The target was a DUF5678 domain-containing protein from Bacillales, or possibly one domain of it.

Target sequence: MNWEDVRQAFPKHWVLIEATGAYTNGQSERILEEITPLKKFSNSPEAMRAYQEIHREEPNRELYVLHTSRKRPNIIEKKRVGVRR

Starting nanobody, numbered sequentially along the chain: QVQLQESGGGLVQAGGSLRLSCAASGRSISLFTMGWFRQAPGKEREFVAAIIPINDRTYDADSVKGRFAISRDNAKNTVYLQMNSLKPEDTAVYYCAAAYGTRNPFGQENYKYWGQGTQVTVSS

Predicted starting complex, target first:
Amino acid sequence: MNWEDVRQAFPKHWVLIEATGAYTNGQSERILEEITPLKKFSNSPEAMRAYQEIHREEPNRELYVLHTSRKRPNIIEKKRVGVRR
Amino acid sequence: QVQLQESGGGLVQAGGSLRLSCAASGRSISLFTMGWFRQAPGKEREFVAAIIPINDRTYDADSVKGRFAISRDNAKNTVYLQMNSLKPEDTAVYYCAAAYGTRNPFGQENYKYWGQGTQVTVSS
Repeated sequence: MNWEDVRQAFPKHWVLIEATGAYTNGQSERILEEITPLKKFSNSPEAMRAYQEIHREEPNRELYVLHTSRKRPNIIEKKRVGVRR
Repeated sequence: QVQLQESGGGLVQAGGSLRLSCAASGRSISLFTMGWFRQAPGKEREFVAAIIPINDRTYDADSVKGRFAISRDNAKNTVYLQMNSLKPEDTAVYYCAAAYGTRNPFGQENYKYWGQGTQVTVSS
């Protein structure tokens, strides 16, 4: 799925997603080409707790918490730590 | 850590039904893909069914499609396998398994946490 597919599937939700295909462009933007949505949430505190639990156990997974009202993920490499949010 | 404990196995005649339970402890199963696998004597462990956390979509092996149904109850932290129209070839040890997040549910290598298994024996 791309980000627009995720937005249409889970409108008006916080989502925990995994980037399963991504690259960083020349402007330090993280471009998500393949996304696996893991869980949806009605609020950001629940989404953040889920992120923290999975990250603690599986730190090598590229995870993000985003609200599907965002038209673009707008991820900058230095913003990947923690919430990415 | 999540610990998984299967129950509900036993001896049943062909055409009968059983419901397996997998009680989880240590963590809520709400973030997990949950799966059922089985191993018959002398065979490799094979996929039976799975349920994913994003939308509770279920997946079934072709050999059990229409006969078995996986479900979950997050409030009881428990996953179920309803087994109907049982056949002698369903005889196996049944294992509950868990992996964080939505993953490819078919491969046993994708699951990190496993129960000890429960025996199901279907007599003709």

None of these binders was made or assayed, and all structures and binding effects are predictions.

The first candidate changed the binder's Tyr100 to Ala, in CDR3. The tyrosine had hydrogen-bonded to target Glu53, lain against Glu53, Ile54, Glu57 and Glu58, and formed a backbone hydrogen bond to Arg61. Predicted affinity fell sharply. The alanine variant could not be placed reliably on the target, which suggested that the large ring was an anchor that a methyl group could not replace.

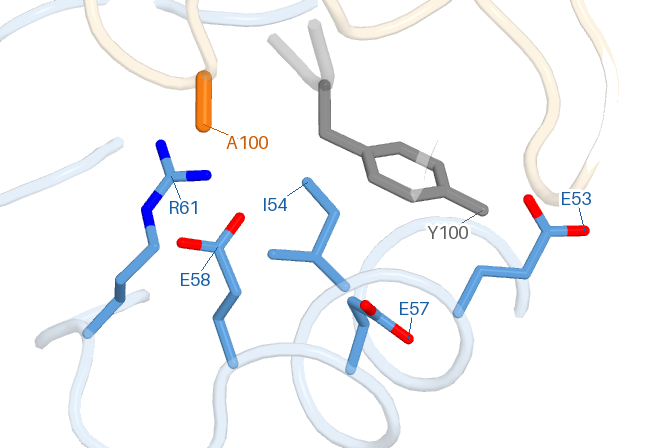
Tyr100 to Ala beside target Glu53, Ile54, Glu57, Glu58 and Arg61, with the old side chain gray, the new one orange and target residues blue. In every panel, a dashed line is a polar contact in that particular model; only those that persist from model to model count as bonds in the text.

Next came Thr102 to Gly, also in CDR3. The threonine had rested on target Thr36 and Leu38 and hydrogen-bonded to the backbone of Pro37. This candidate ranked higher and became the parent sequence. Glycine only grazed target Glu18, Thr36, Leu38 and Arg61, but the backbone hydrogen bond to Arg61 passed from binder Tyr100 to Gly101. In CDR1, Arg27 gained contact with target Glu57, and Leu31 with target Ile54. Removing the branched side chain may have let the loops settle more closely.

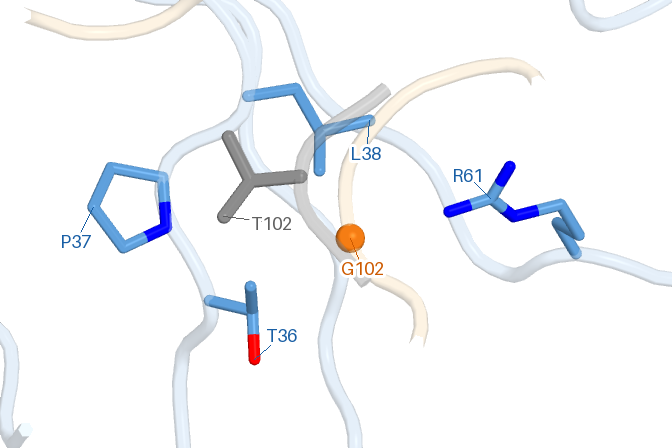
Thr102 to Gly, with target Thr36, Pro37, Leu38 and Arg61.

The neighboring binder position was then mutated, Gly101 to Leu. The glycine's contact had been its backbone hydrogen bond to target Arg61. The modelled interface deteriorated badly. Leucine kept that bond and reached target Leu38 and Ile54, while binder Lys112 gained a salt bridge with Glu57. However, binder Leu31 lost target Glu53 and Ile54, and Arg27 no longer lay against Glu57. The bulky side chain probably made its hydrophobic contacts at the cost of displacing CDR1.

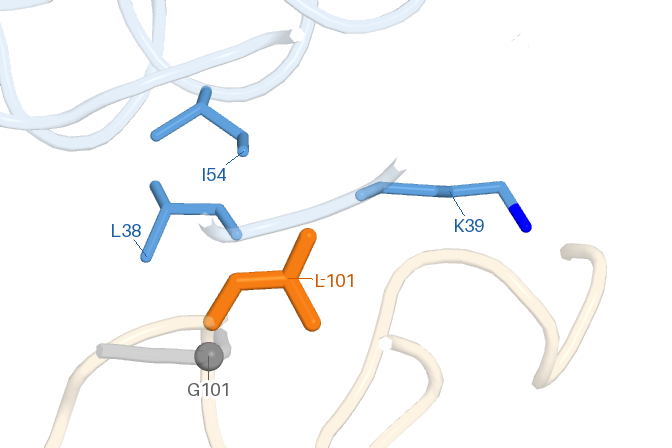
Gly101 to Leu, with target Leu38, Lys39 and Ile54.

Another candidate carried Tyr100 to His. In the parent sequence, the tyrosine hydrogen-bonded to target Glu53 and covered Glu53, Ile54, Glu57 and Glu58. The mutant was predicted to bind far more weakly, and no dependable binding position emerged. Histidine is aromatic and can form hydrogen bonds, but its smaller, more polar ring apparently could not supply the same reach and surface.

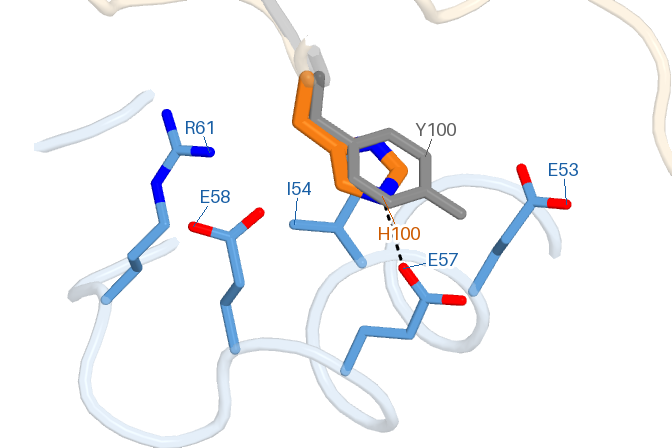
Tyr100 to His, with target Glu53, Ile54, Glu57, Glu58 and Arg61.

Gly101 to Ser again replaced the binder glycine whose backbone bonded to target Arg61. It came out ahead in the prediction and was carried forward. Serine preserved the Arg61 bond, touched target Leu38 and hydrogen-bonded to its backbone, although binder Ile54 lost its own backbone bond with Leu38. A small side chain seemed to fit where leucine had been too large, and may also have steadied the loop.

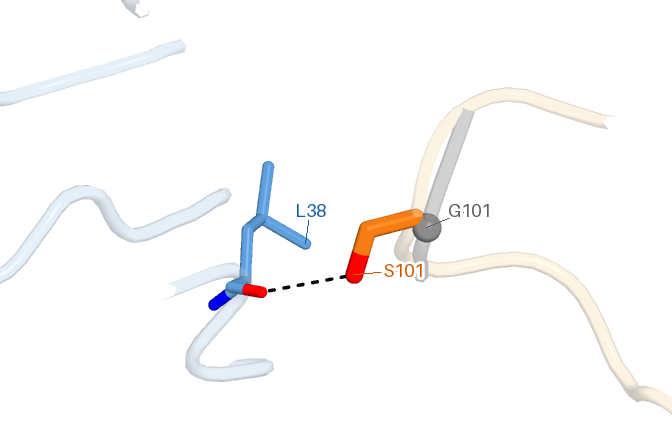
Gly101 to Ser, with target Leu38.

Two binder mutations were then made together, Thr33 to Asp in CDR1 and Asn55 to Asp in CDR2. Neither original residue had touched the target consistently. Predicted affinity rose, and the double mutant became the parent sequence. Asp33 still had no stable contact, whereas Asp55 lay against target Phe10 and Lys40 and formed a salt bridge with Lys40. Binder Ile54 regained its backbone bond with Leu38 but lost Lys40, Leu31 lost Lys39, and Arg27 lost its salt bridge with Glu53. The new charge pair was a plausible source of the gain, but neither mutation was tried alone.

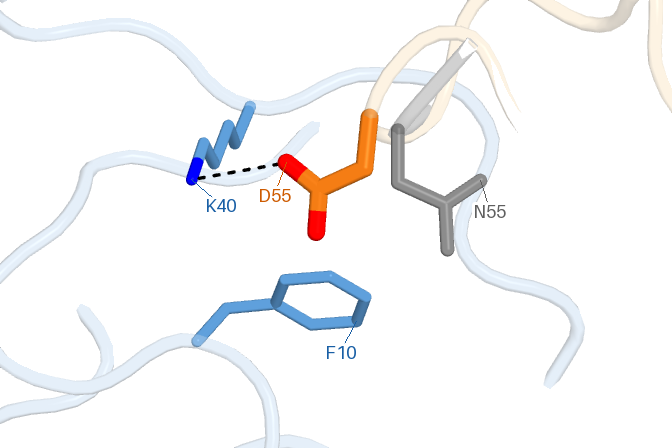
Asn55 to Asp, with target Phe10 and Lys40.

Ser101 to Ala removed a hydroxyl from the binder's CDR3. In this parent sequence, the serine's only steady contact was its backbone hydrogen bond to target Arg61. The ranking was essentially unchanged, so serine stayed. Alanine made the same bond, though binder Arg103 lost its salt bridge with target Glu58. The hydroxyl therefore appeared dispensable, with small size mattering more.

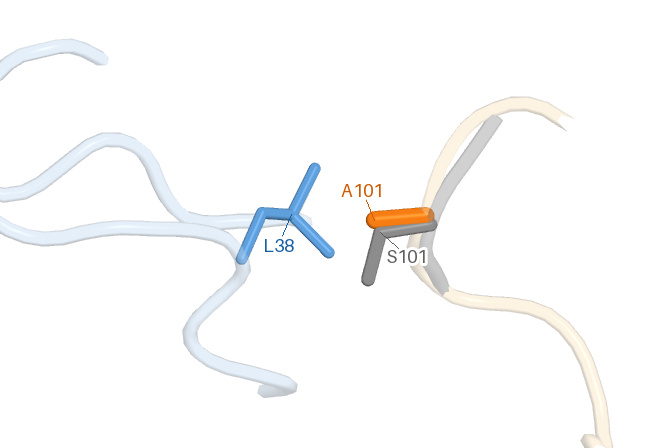
Ser101 to Ala, with target Leu38.

The following candidate combined Leu31 to Pro with Tyr100 to Phe. The binder's leucine had sat against target Ala50, Glu53 and Ile54, and its tyrosine had spanned Glu53, Ile54, Glu57 and Glu58, with a hydrogen bond to Glu53. The pair ranked much lower. Both new residues formed backbone hydrogen bonds to target Lys39, with Pro31 touching Phe41 and Phe100 moving onto Lys39, Ala50, Glu53 and Ile54. Binder Ser30 lost its backbone bond to Lys39, and Arg27 switched its salt bridge from Glu57 to Glu53. The binder seemed to have shifted on the target, though the roles of the rigid proline and the missing hydroxyl could not be separated.

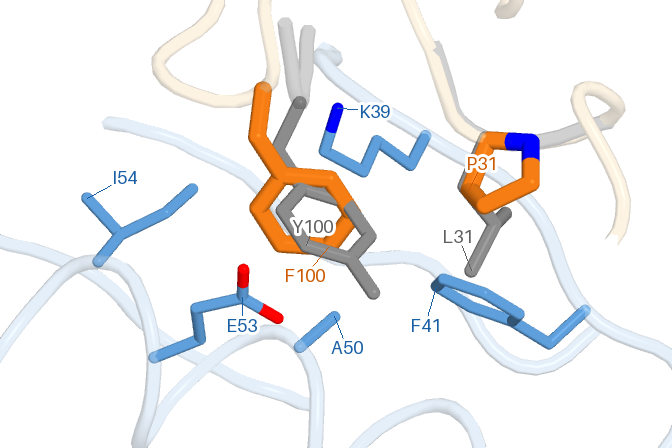
Leu31 to Pro and Tyr100 to Phe, with the old binder laid onto the new pose and target Lys39, Phe41, Ala50, Glu53 and Ile54 drawn.

Ser30 to Thr and Leu31 to Glu were introduced together in CDR1. The serine had formed a backbone hydrogen bond to target Lys39, and the leucine had contacted Ala50, Glu53 and Ile54. This candidate fell far behind in the prediction, with no trustworthy arrangement of the complex. A carboxylate on a partly hydrophobic patch beside target Glu53 was a likely problem, although the threonine might also have contributed.

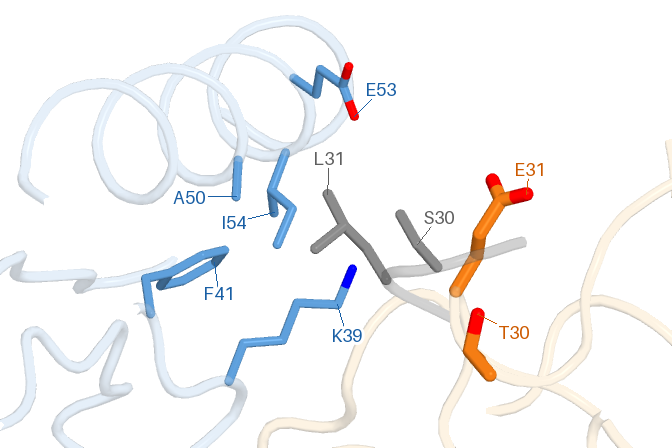
Ser30 to Thr and Leu31 to Glu, with target Lys39, Phe41, Ala50, Glu53 and Ile54.

Ser101 to Gly restored the binder's starting residue at the position whose backbone bonded to target Arg61. The candidate ranked lower. Glycine kept the bond and no other contact changed, so the contacts did not explain the drop. Since alanine had matched serine, a small side chain may have helped by limiting the loop's flexibility.

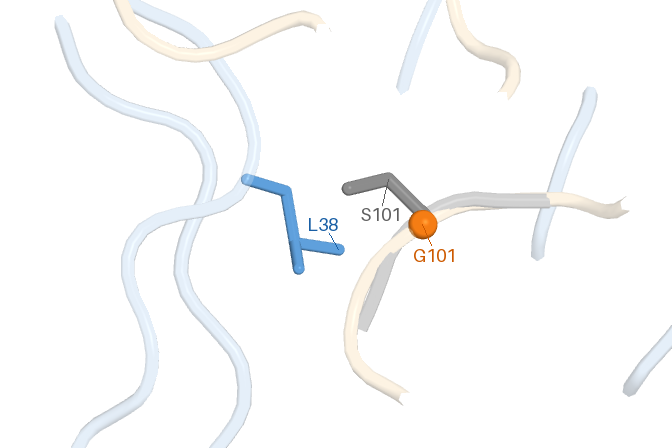
Ser101 to Gly, with target Leu38.

The next candidate paired Ser101 to Gly with Gly102 to Thr, returning both CDR3 positions to their starting residues. Ser101 had bonded to target Arg61 through the backbone, and Gly102 had brushed Glu18, Thr36, Leu38 and Arg61. Predicted affinity dropped steeply. Gly101 retained the bond, but Thr102 found no lasting contact. Binder Leu31 traded target Ile54 for Lys39, binder Ile54 lost Pro37, and Arg103 lost its salt bridge with Glu58, while Arg27 gained one with Glu53. The decline exceeded that from Gly101 alone, suggesting that threonine added a penalty.

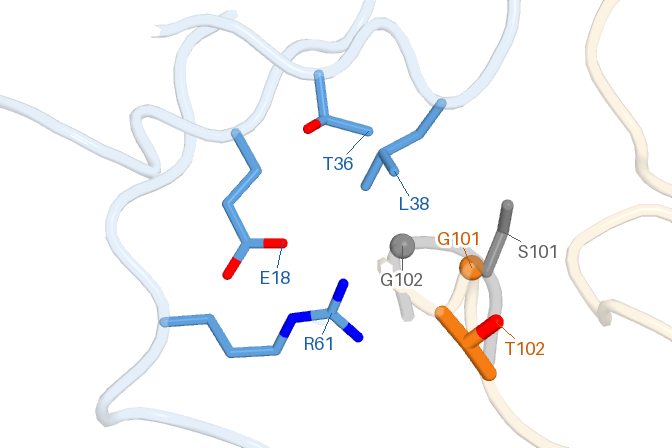
Ser101 to Gly and Gly102 to Thr, with target Glu18, Thr36, Leu38 and Arg61.

Arg27 to His was then combined with Gly102 to Tyr. The binder's arginine had lain against target Glu57 in a salt bridge, and its glycine had lightly touched Glu18, Thr36, Leu38 and Arg61. Binding was predicted to be much weaker. His27 only skimmed target Glu53, while Tyr102 leaned on Arg61. Binder Leu31 gained Lys39, but Asp55 lost its salt bridge with Lys40. A large ring at position 102 may have disturbed the fit, though the histidine's share was unknown.

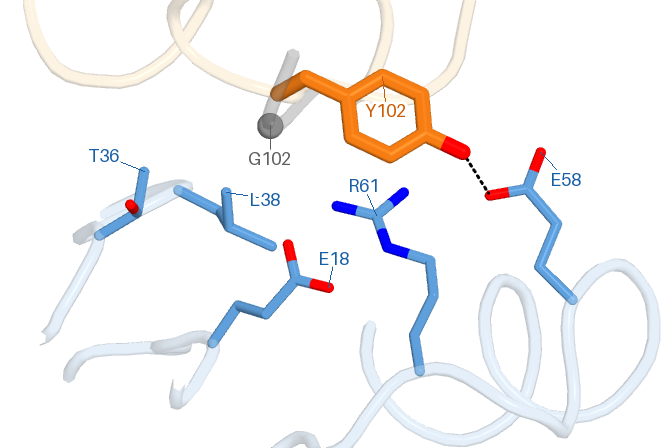
Gly102 to Tyr, with target Glu18, Thr36, Leu38, Glu58 and Arg61.

Leu31 to Glu was tried on its own, replacing the binder side chain that rested on target Ala50, Glu53 and Ile54. The candidate ranked far below the parent sequence and again could not be positioned with confidence. Glutamate was thus enough to cause a large loss without the mutation at position 30. It probably gave up hydrophobic contact with Ala50 and Ile54 while being repelled by Glu53.

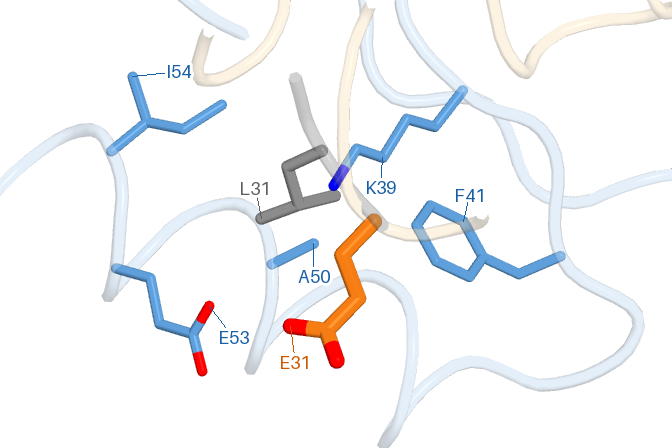
Leu31 to Glu, with target Lys39, Phe41, Ala50, Glu53 and Ile54.

Tyr100 to Arg put a positive charge in place of the binder ring that hydrogen-bonded to target Glu53 and covered Glu53, Ile54, Glu57 and Glu58. The modelled interface deteriorated markedly. Arginine did form salt bridges with Glu53 and Glu57, and it touched Ile54 and Glu58. Binder Arg27 also gained a salt bridge with Glu53 but no longer rested against Glu57. Charge pairing on this acidic surface apparently could not substitute for the broad, rigid face of tyrosine.

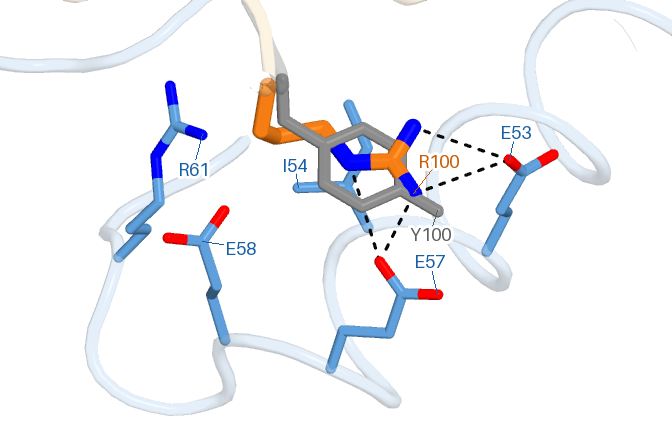
Tyr100 to Arg, with target Glu53, Ile54, Glu57, Glu58 and Arg61.

Gly102 to Thr was made as a single mutation, at the binder glycine that grazed target Glu18, Thr36, Leu38 and Arg61. Predicted affinity fell substantially. Threonine made only faint contact with Thr36, Leu38 and Arg61. Binder Arg103 gained contact with Thr36 and moved away from the like-charged Arg61, but lost its salt bridge with Glu58. In agreement with the earlier candidates, the loop seemed to need the compactness or backbone freedom of glycine here.

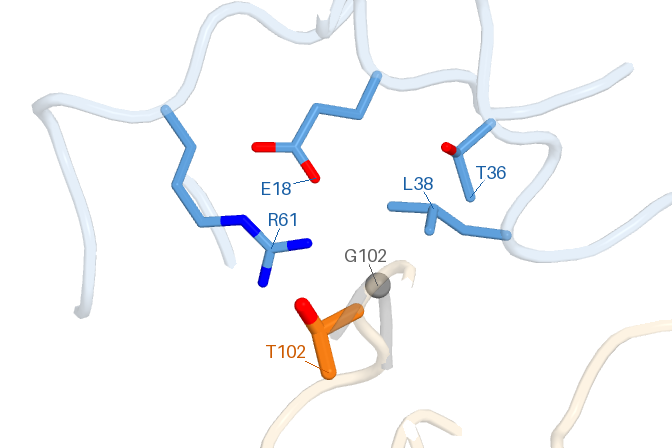
Gly102 to Thr, with target Glu18, Thr36, Leu38 and Arg61.

Arg27 to Gly removed the CDR1 side chain that touched target Glu57 and formed a salt bridge with it. The prediction put this candidate about level with the parent sequence, which was retained. Glycine made no steady contact, and the other contacts held. The salt bridge probably contributed little, as is common for charge pairs that compete with water.

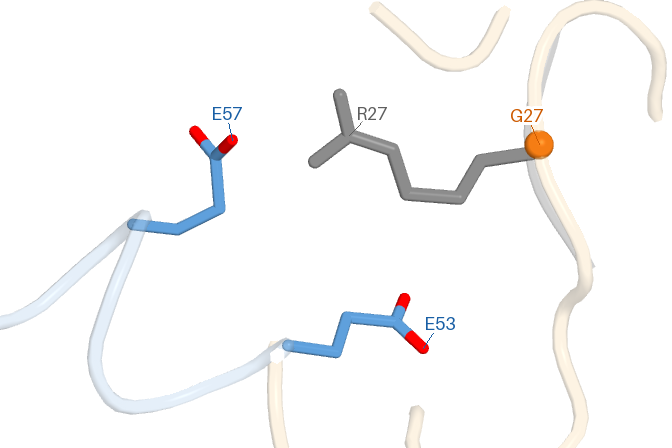
Arg27 to Gly, with target Glu53 and Glu57.

Arg27 to Asn placed a short, neutral amide at the binder position that had paired with target Glu57. Predicted affinity hardly moved, and arginine was kept. Asparagine hydrogen-bonded to target Glu53, while binder Arg103 lost its salt bridge with Glu58. Position 27 appeared tolerant, which hinted that Tyr102 had been the greater burden in the candidate carrying His27.

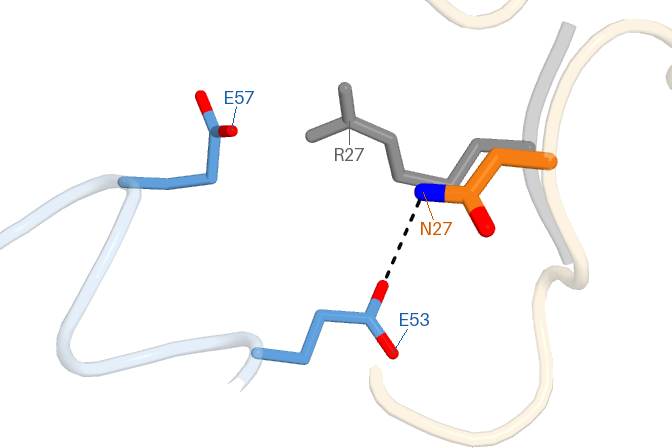
Arg27 to Asn, with target Glu53 and Glu57.

Tyr100 to Ser kept a hydroxyl but removed the binder's ring, which had lain across target Glu53, Ile54, Glu57 and Glu58 and held a hydrogen bond to Glu53. This candidate came out far behind in the prediction. Serine hydrogen-bonded to Glu58 and made none of the tyrosine's other contacts. A hydroxyl without the ring was evidently insufficient.

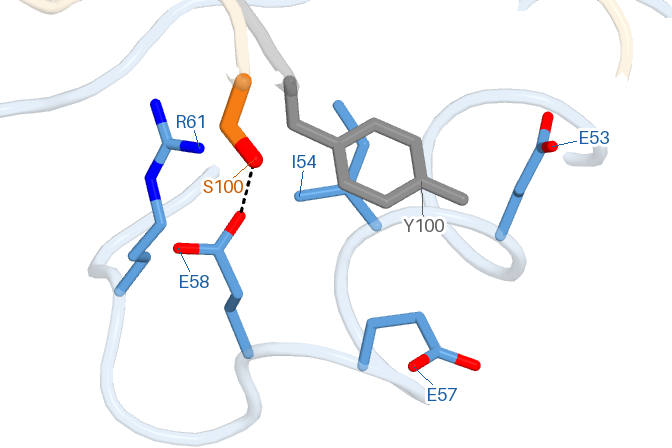
Tyr100 to Ser, with target Glu53, Ile54, Glu57, Glu58 and Arg61.

The best design carried Thr33 to Asp, Asn55 to Asp, Gly101 to Ser and Thr102 to Gly. It ranked far above the starting nanobody, and its interface was predicted with confidence.

Final sequence: QVQLQESGGGLVQAGGSLRLSCAASGRSISLFDMGWFRQAPGKEREFVAAIIPIDDRTYDADSVKGRFAISRDNAKNTVYLQMNSLKPEDTAVYYCAAAYSGRNPFGQENYKYWGQGTQVTVSS

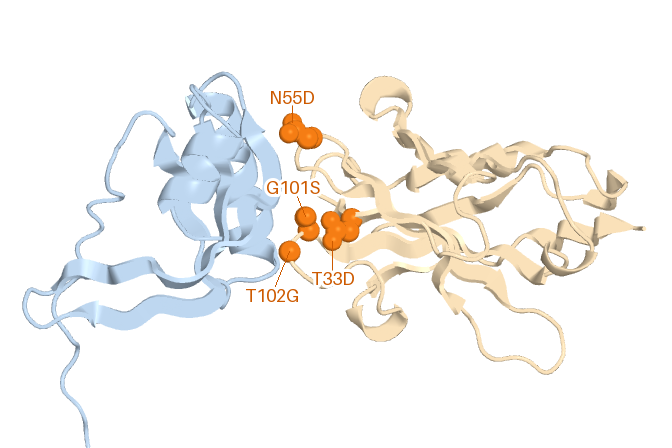
The whole final complex, with the target pale blue, the binder pale orange and the side chains that differ from the start as orange spheres.

Against this target, the predictions favored an interface built on binder Tyr100 and Leu31, which covered the helical surface from target Ala50 to Glu58. Position 100 called for a large aromatic side chain, with tyrosine also bonding to Glu53, and position 31 for a hydrophobic one against Ala50 and Ile54. The adjoining part of CDR3 did best with small residues: serine or alanine at 101, bonded to target Arg61 through the backbone, and glycine at 102.

In CDR2, binder Ile54 lay on target Phe10, Pro37, Leu38 and Lys39, though it was never varied. An acidic residue at 55 complemented target Lys40, with the caveat that it was favored only in company with Asp33. The salt bridges of binder Arg27 and Arg103 could be lost at little predicted cost. The predictions argued against alanine, serine, histidine or arginine at 100, a negative charge at 31, a bulky residue or glycine at 101, and threonine or probably anything larger at 102.